# Editing a minibinder against a putative DinB protein

The starting design is an 87-residue minibinder that rests its second and fourth helices against the putative damage-inducible protein DinB from Falsibacillus.

Target sequence: MNKEELERIRQKLLDSFITLNKGDINTKPGHEKWSISQVVLHVAGAETRFMHAAFQGLKENKKTNPADVDLSVFDDPSKKLKAPIEPPEEWKGKDELVEVLKNSREMTFEFLDKYKESDLSGISLNHHRFGEMPIWQIFELVGKHENRHIHQVEDIKKQLGL

Starting design: SKLKEKIEKVIKEIDDTLENVSKEEFFKAYFDLYDQMEDVYYAVEGDDDGDDEDDEDDEDEEEVEELYEELQKKGQKFYAKFLRLKR

Co-folded model of the target and the binder:
Amino acid sequence: MNKEELERIRQKLLDSFITLNKGDINTKPGHEKWSISQVVLHVAGAETRFMHAAFQGLKENKKTNPADVDLSVFDDPSKKLKAPIEPPEEWKGKDELVEVLKNSREMTFEFLDKYKESDLSGISLNHHRFGEMPIWQIFELVGKHENRHIHQVEDIKKQLGL
Amino acid sequence: SKLKEKIEKVIKEIDDTLENVSKEEFFKAYFDLYDQMEDVYYAVEGDDDGDDEDDEDDEDEEEVEELYEELQKKGQKFYAKFLRLKR
Repeated sequence: MNKEELERIRQKLLDSFITLNKGDINTKPGHEKWSISQVVLHVAGAETRFMHAAFQGLKENKKTNPADVDLSVFDDPSKKLKAPIEPPEEWKGKDELVEVLKNSREMTFEFLDKYKESDLSGISLNHHRFGEMPIWQIFELVGKHENRHIHQVEDIKKQLGL
Repeated sequence: SKLKEKIEKVIKEIDDTLENVSKEEFFKAYFDLYDQMEDVYYAVEGDDDGDDEDDEDDEDEEEVEELYEELQKKGQKFYAKFLRLKR
């Protein structure tokens, strides 16, 4: 997973909601379901947490030579992936959502601008769900997580007749 | 119970962090508090299996539920503040 691939996925996320009005991006498709706004805020918050784990792993510099973890759970829409904190429910305009996404992506690109995969060979991070994993694999996690939520946004649009 | 005390502690730490710390300290505190909230989340909601073990905590279940609702509301406010912070 590189900058170009991450930008392609981000563009798909932006395209999924950028033409919608404020009412549509903040309407929940069901009583206990997230709005598009909440999904986008969750994506931004999760990316920031993934990158914090990567920067912490970099700081600790533990060379444990971990095996790649299996991220295929994100490819299965029947699997429930729980969010420990519900995203904010306060209505957001699309410009604010774009700014929040930009802020989280700046952290990711700060890392990619400074380091190459070879710089991090065998260095690990500890992820709360997947356990010990290679630091560089965090970018695959960022991409797969965001792509899963793009599908969720498209499902919400379908449920709302958009 | 241990869970009730944990939730009360996390709520207090969120309140203190929202009111009393600099931007830099808030950014660092957020990740630690998120981990604590995640621990509470799994203790209350259970894991992916959906298997719940009942124990002696049943007698304070209503208090735990009320505190957990409060934690969720404060967590959303805390999360909203974090998302607006620029590094």

Binder helix 2 runs from the target's helical residues T48, R49 and H52 to its loop residues P84, I85 and H128. Helix 4 lies along the target loop from P84 to E89 and reaches target L41 and V100. All structures and outcomes here are in silico predictions, not measurements. Each variant is compared with the parent, the best design up to that point.

## 1. K86L

Binder K86, in helix 4, only grazes target N103. Replacing it with leucine is favored by the calculation, and the variant becomes the parent.

L86 packs against target T48 and N103, probably because a nonpolar side chain settles between these helical residues more readily than a flexible, charged one. Across the interface, binder D35 and D39 gain hydrogen bonds to target H128, while binder E38 loses its own.

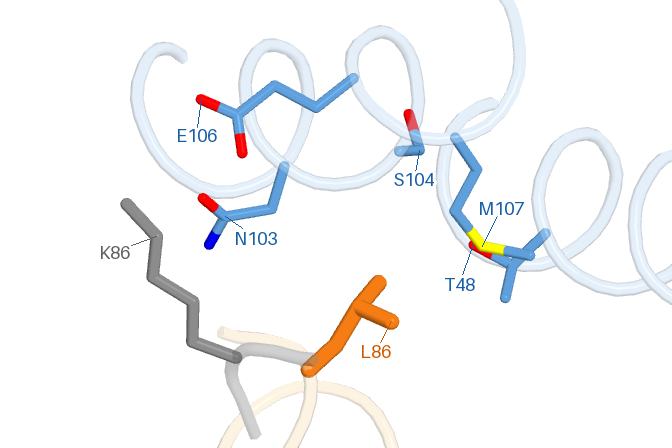
K86L near target T48 and N103, with the old side chain in gray, the new one in orange and target residues in blue. The close-ups each come from a single predicted structure, whose polar contacts are dashed; a bond that most other predictions lack is treated as absent in the text.

## 2. Y34E/E38P/Y79L

In helix 2, binder Y34 packs against target R49, P84 and I85, while E38 contacts target P84 and H128 and forms a salt bridge with R129. In helix 4, Y79 hydrogen-bonds to the backbone of target L41 and covers G45, I85, P87 and P88. The variant is far inferior by the score, so the parent stays.

E34 pairs with target R49 but leaves the loop, P38 keeps only H128, and L79 touches only P88. Lost packing and a proline within a helix are both plausible causes, but the edits cannot be separated.

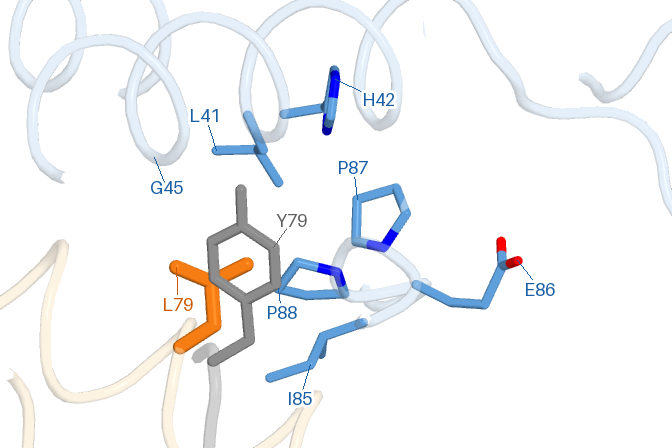
Y79L with target L41, G45, I85, P87 and P88.

## 3. F31Q

Binder F31, in helix 2, lies against target R49 and H52. The calculation disfavors glutamine here, and the edit is dropped.

Q31 scarcely reaches target R49, although binder F27 picks up H52. A broad ring likely covers the flat faces of arginine and histidine better than a slender polar side chain does.

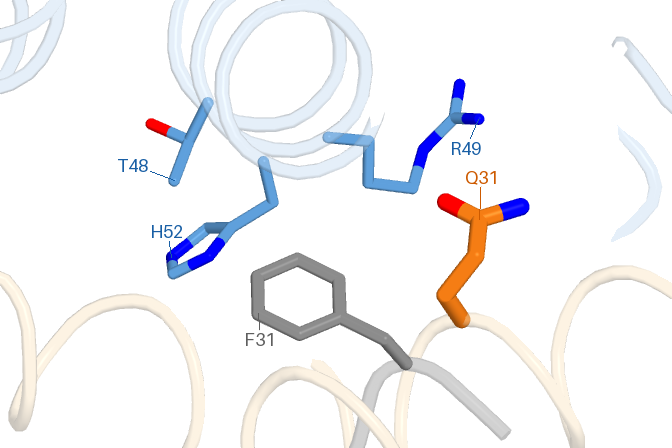
F31Q with target T48, R49 and H52.

## 4. L83R

Binder L83, in helix 4, packs against target L41 and P88. Arginine is strongly disfavored by the calculation, and the parent is retained.

The model cannot place this variant on the target with confidence, so its contacts are unknown. A long, charged side chain presumably fits poorly between these nonpolar residues.

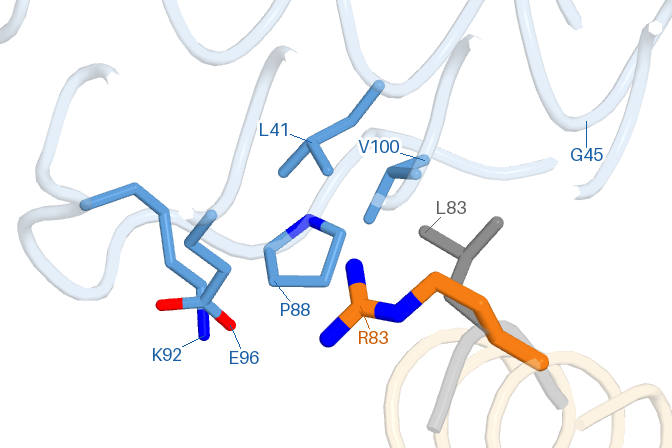
L83R with target L41, P88, K92 and V100.

## 5. Y79N

This edit removes the binder tyrosine that spans target G45, I85, P87 and P88 and bonds to the L41 backbone. By the score the variant is superior, and it takes over as parent.

N79 packs against target I85 and hydrogen-bonds to the backbone of E86. Binder Y30 also gains a hydrogen bond to target R49, and binder L86 reaches target V100. The short amide may suit the loop's exposed backbone and let neighboring residues settle, outweighing the lost ring contacts.

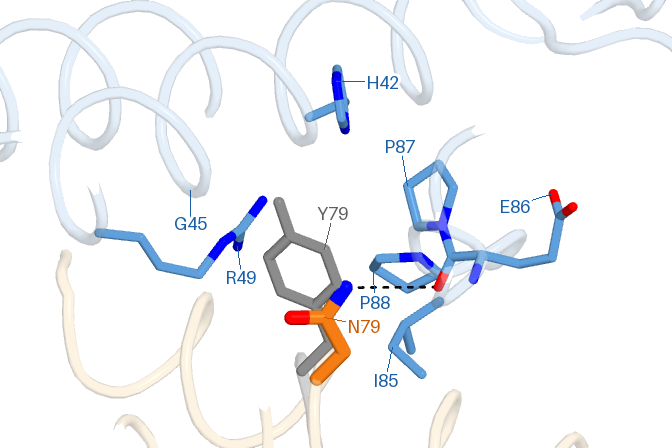
Y79N with target G45, I85, E86, P87 and P88.

## 6. F31M/E38R/F82Y

Binder F31 covers target T48, R49 and H52. E38 lies against target P84 and H128 and pairs with R129, and F82, in helix 4, touches target T48. Together the edits are far inferior by the score, and none is kept.

M31 loses target T48, while Y82 retains it. R38 hydrogen-bonds to target H128, but the salt bridge disappears, as do the contacts of binder D35 and D39 with H128. A positive charge near target R129 is a reasonable suspect, though it is not tested alone.

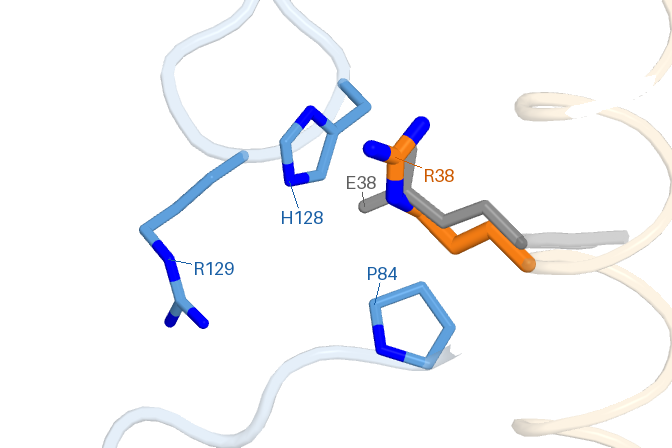
E38R with target P84, H128 and R129.

## 7. L83E

Glutamate replaces the binder leucine that sits against target L41 and P88. The calculation disfavors it by a wide margin, leaving the parent in place.

E83 touches target L41 and V100 and forms a salt bridge with K92, but leaves P88. Binder N79 also loses its bond to the target loop. Since arginine fares badly too, this site appears to resist either charge, even when a partner is within reach.

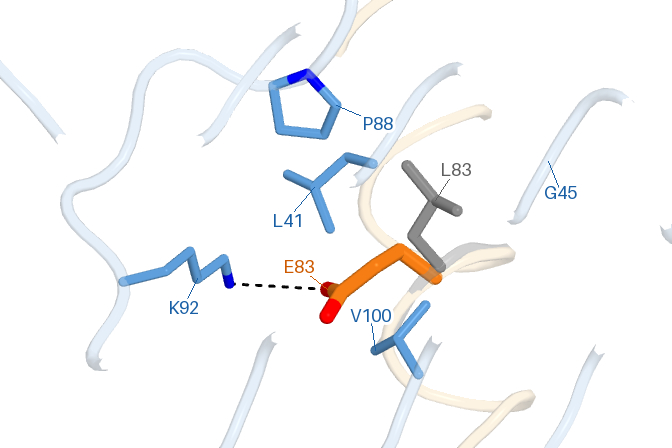
L83E with target L41, P88, K92 and V100.

## 8. Y34K

Binder Y34 hydrogen-bonds to target R49 and packs against both R49 and I85. With lysine, the variant is far inferior by the score and is discarded.

No reliable binding arrangement emerges. The edit removes a ring that links a target helix to the loop and brings a positive charge toward target R49, and either could be responsible.

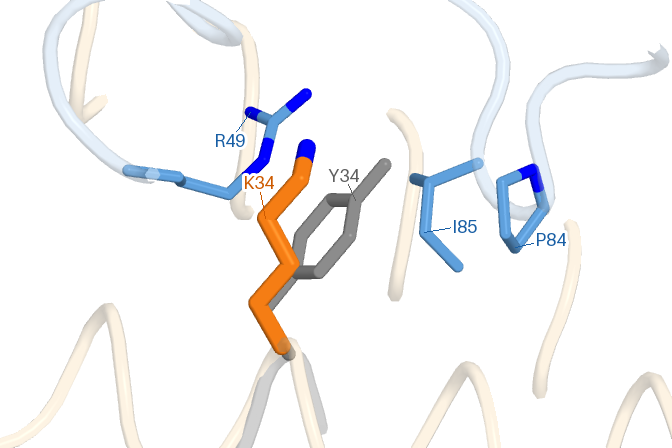
Y34K, laid onto the earlier design's pose, with target R49, P84 and I85.

## 9. Y30A/F31L/Y41T

All of these edits replace aromatic residues in binder helix 2. Y30 packs against and hydrogen-bonds to target R49, F31 covers target T48, R49 and H52, and Y41 lies on target K82 and P84. The combination is heavily disfavored by the calculation, and the parent stands.

The predicted placement is too uncertain to yield contacts. Stripping so much surface from one helix may undermine its seating, but no single edit can be blamed.

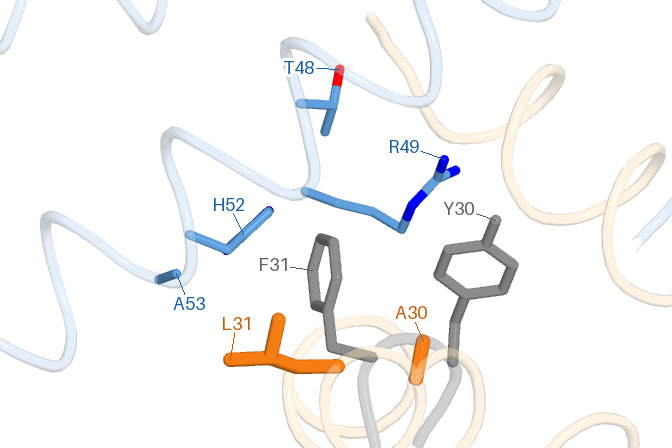
F31L and Y30A with target T48, R49, H52 and A53.

## 10. R87F

Binder R87, just beyond helix 4, touches target E96 and V100 and forms a salt bridge with E96. Phenylalanine proves inferior by the score and is not adopted.

F87 packs against target E96, E99 and V100. The added contact apparently does not compensate for putting a nonpolar ring beside acidic groups that it cannot hydrogen-bond to.

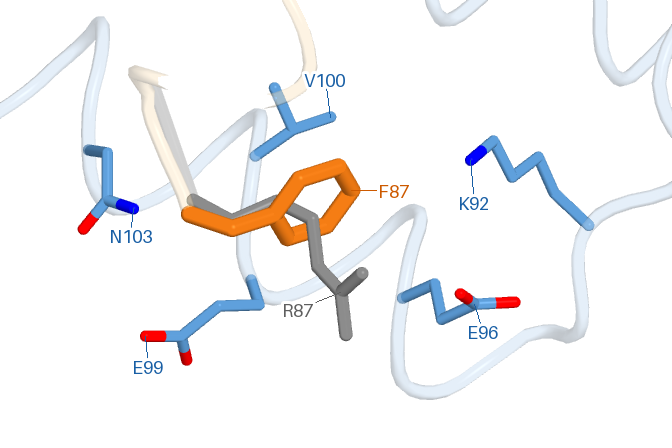
R87F with target E96, E99 and V100.

## 11. L86Q

Binder L86 packs against target T48 and V100, and its backbone hydrogen-bonds to target N103. Glutamine is disfavored by the calculation, so leucine remains.

Q86 hydrogen-bonds to target T48 but loses V100 and N103. The bond from binder N79 to the target loop and the salt bridge from binder R87 to target E96 also vanish. Taken with the original lysine, this suggests that the position prefers nonpolar packing.

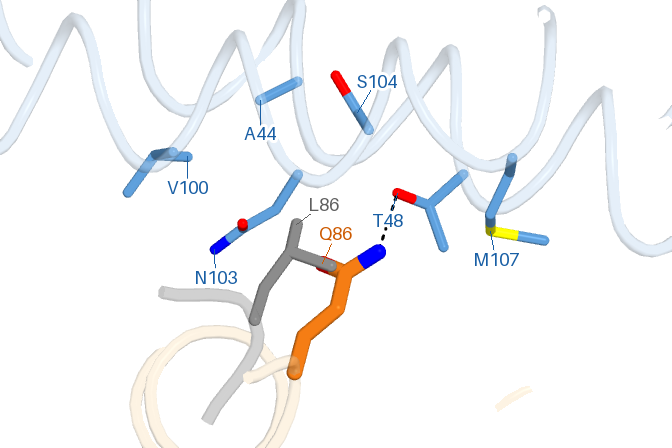
L86Q with target T48, V100 and N103.

## 12. E38Q

Binder E38 rests on target P84 and H128 and pairs with R129, and glutamine removes its charge while keeping its shape. The score rates this variant inferior, and the parent is unchanged.

Q38 keeps the packing and hydrogen-bonds to target H128, but the salt bridge is gone. Binder D35 and D39 lose H128, as they do in the variants with proline or arginine here. The negative charge probably helps hold this stretch of helix against the target loop.

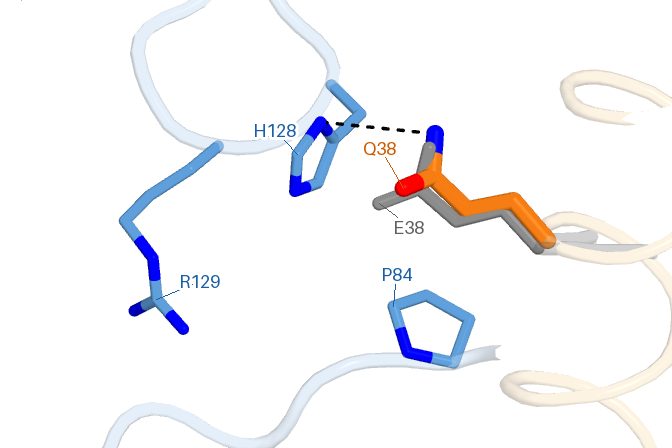
E38Q with target P84, H128 and R129.

## 13. S22D/Y41Q/L83I

Binder S22 sits in a loop with no lasting target contact. Y41 packs against target K82 and P84, and L83 against target L41 and P88. The calculation favors this variant, and all three edits pass into the new parent.

D22 stays clear of the target, and I83 preserves the leucine's contacts. Q41 retains target P84 and hydrogen-bonds to the backbone of A83, while binder E45 gains a salt bridge with target K82. These polar contacts could explain the gain, although no variant isolates any one edit.

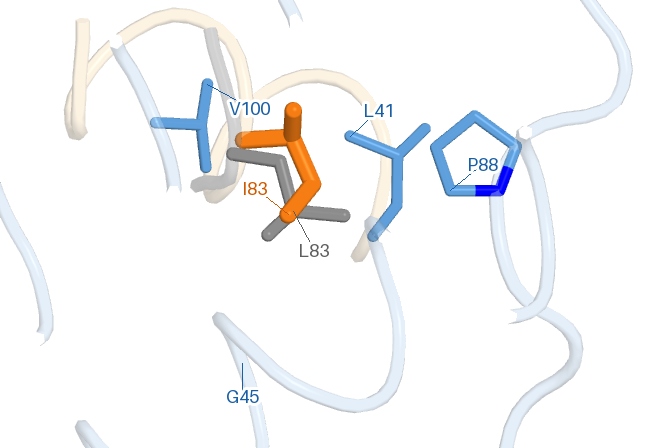
L83I with target L41, P88 and V100.

## 14. A80G

Binder A80, in helix 4, packs against target P88. Glycine leaves the score about level, and the parent keeps its alanine.

G80 makes only faint contact with target P88, while binder Q76 gains packing against target E89. The methyl group seems to contribute little.

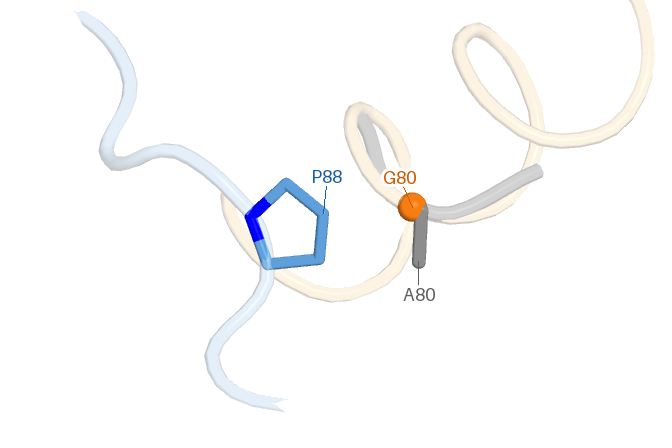
A80G with target P88.

## 15. R87Q

In the parent, binder R87 packs against target E96 and forms a salt bridge with it. The calculation is essentially indifferent to glutamine, and the edit is not carried forward.

Q87 hydrogen-bonds to target K92 and E96, touches V100 and bonds to N103 through its backbone. Given the phenylalanine result, polar partnering appears to matter more here than positive charge itself.

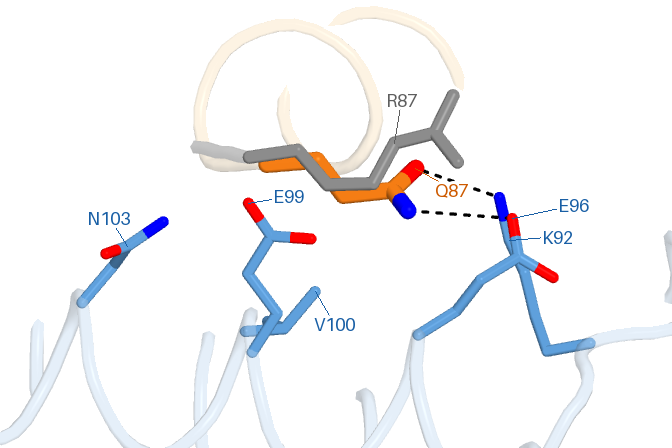
R87Q with target K92, E96, V100 and N103.

## The final design and what the target favors

The best design is variant 13, which carries S22D/Y41Q/Y79N/L83I/K86L. It is far superior to the starting design by the score, and its interface is predicted with confidence.

Final design: SKLKEKIEKVIKEIDDTLENVDKEEFFKAYFDLYDQMEDVQYAVEGDDDGDDEDDEDDEDEEEVEELYEELQKKGQKFNAKFIRLLR

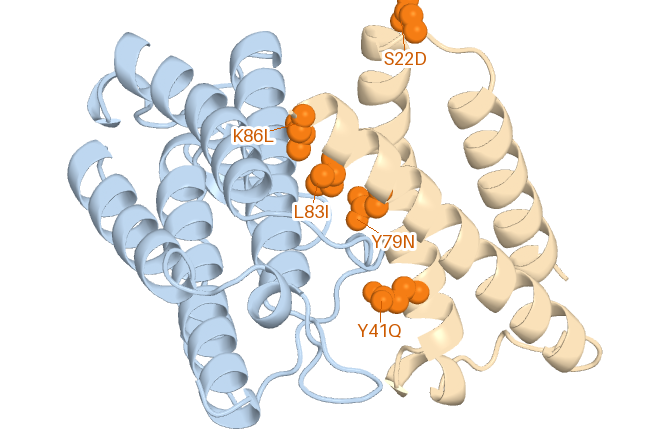
The final complex, with the target in pale blue, the binder in pale orange and side chains that differ from the start as orange spheres.

On binder helix 2, the predictions favor aromatic residues at 31 and 34, covering target R49 and the nearby H52 and I85, with Y30 also engaging R49. They favor glutamate at 38, opposite target R129, with binder D35 and D39 contacting target H128. On helix 4, they favor leucine or isoleucine at 83, against target L41 and P88, and leucine at 86, against target T48 and V100.

The target loop offers backbone hydrogen bonds to binder amides. Asparagine at 79 is favored on its own, while glutamine at 41 is supported only in combination. Binder position 87 accepts arginine or glutamine near target E96, and position 80 tolerates alanine or glycine.

The predictions argue most strongly against either charge at binder position 83, lysine at 34 and removing several helix 2 rings together. They also disfavor glutamine at 31 or 86, loss of the negative charge at 38 and phenylalanine at 87.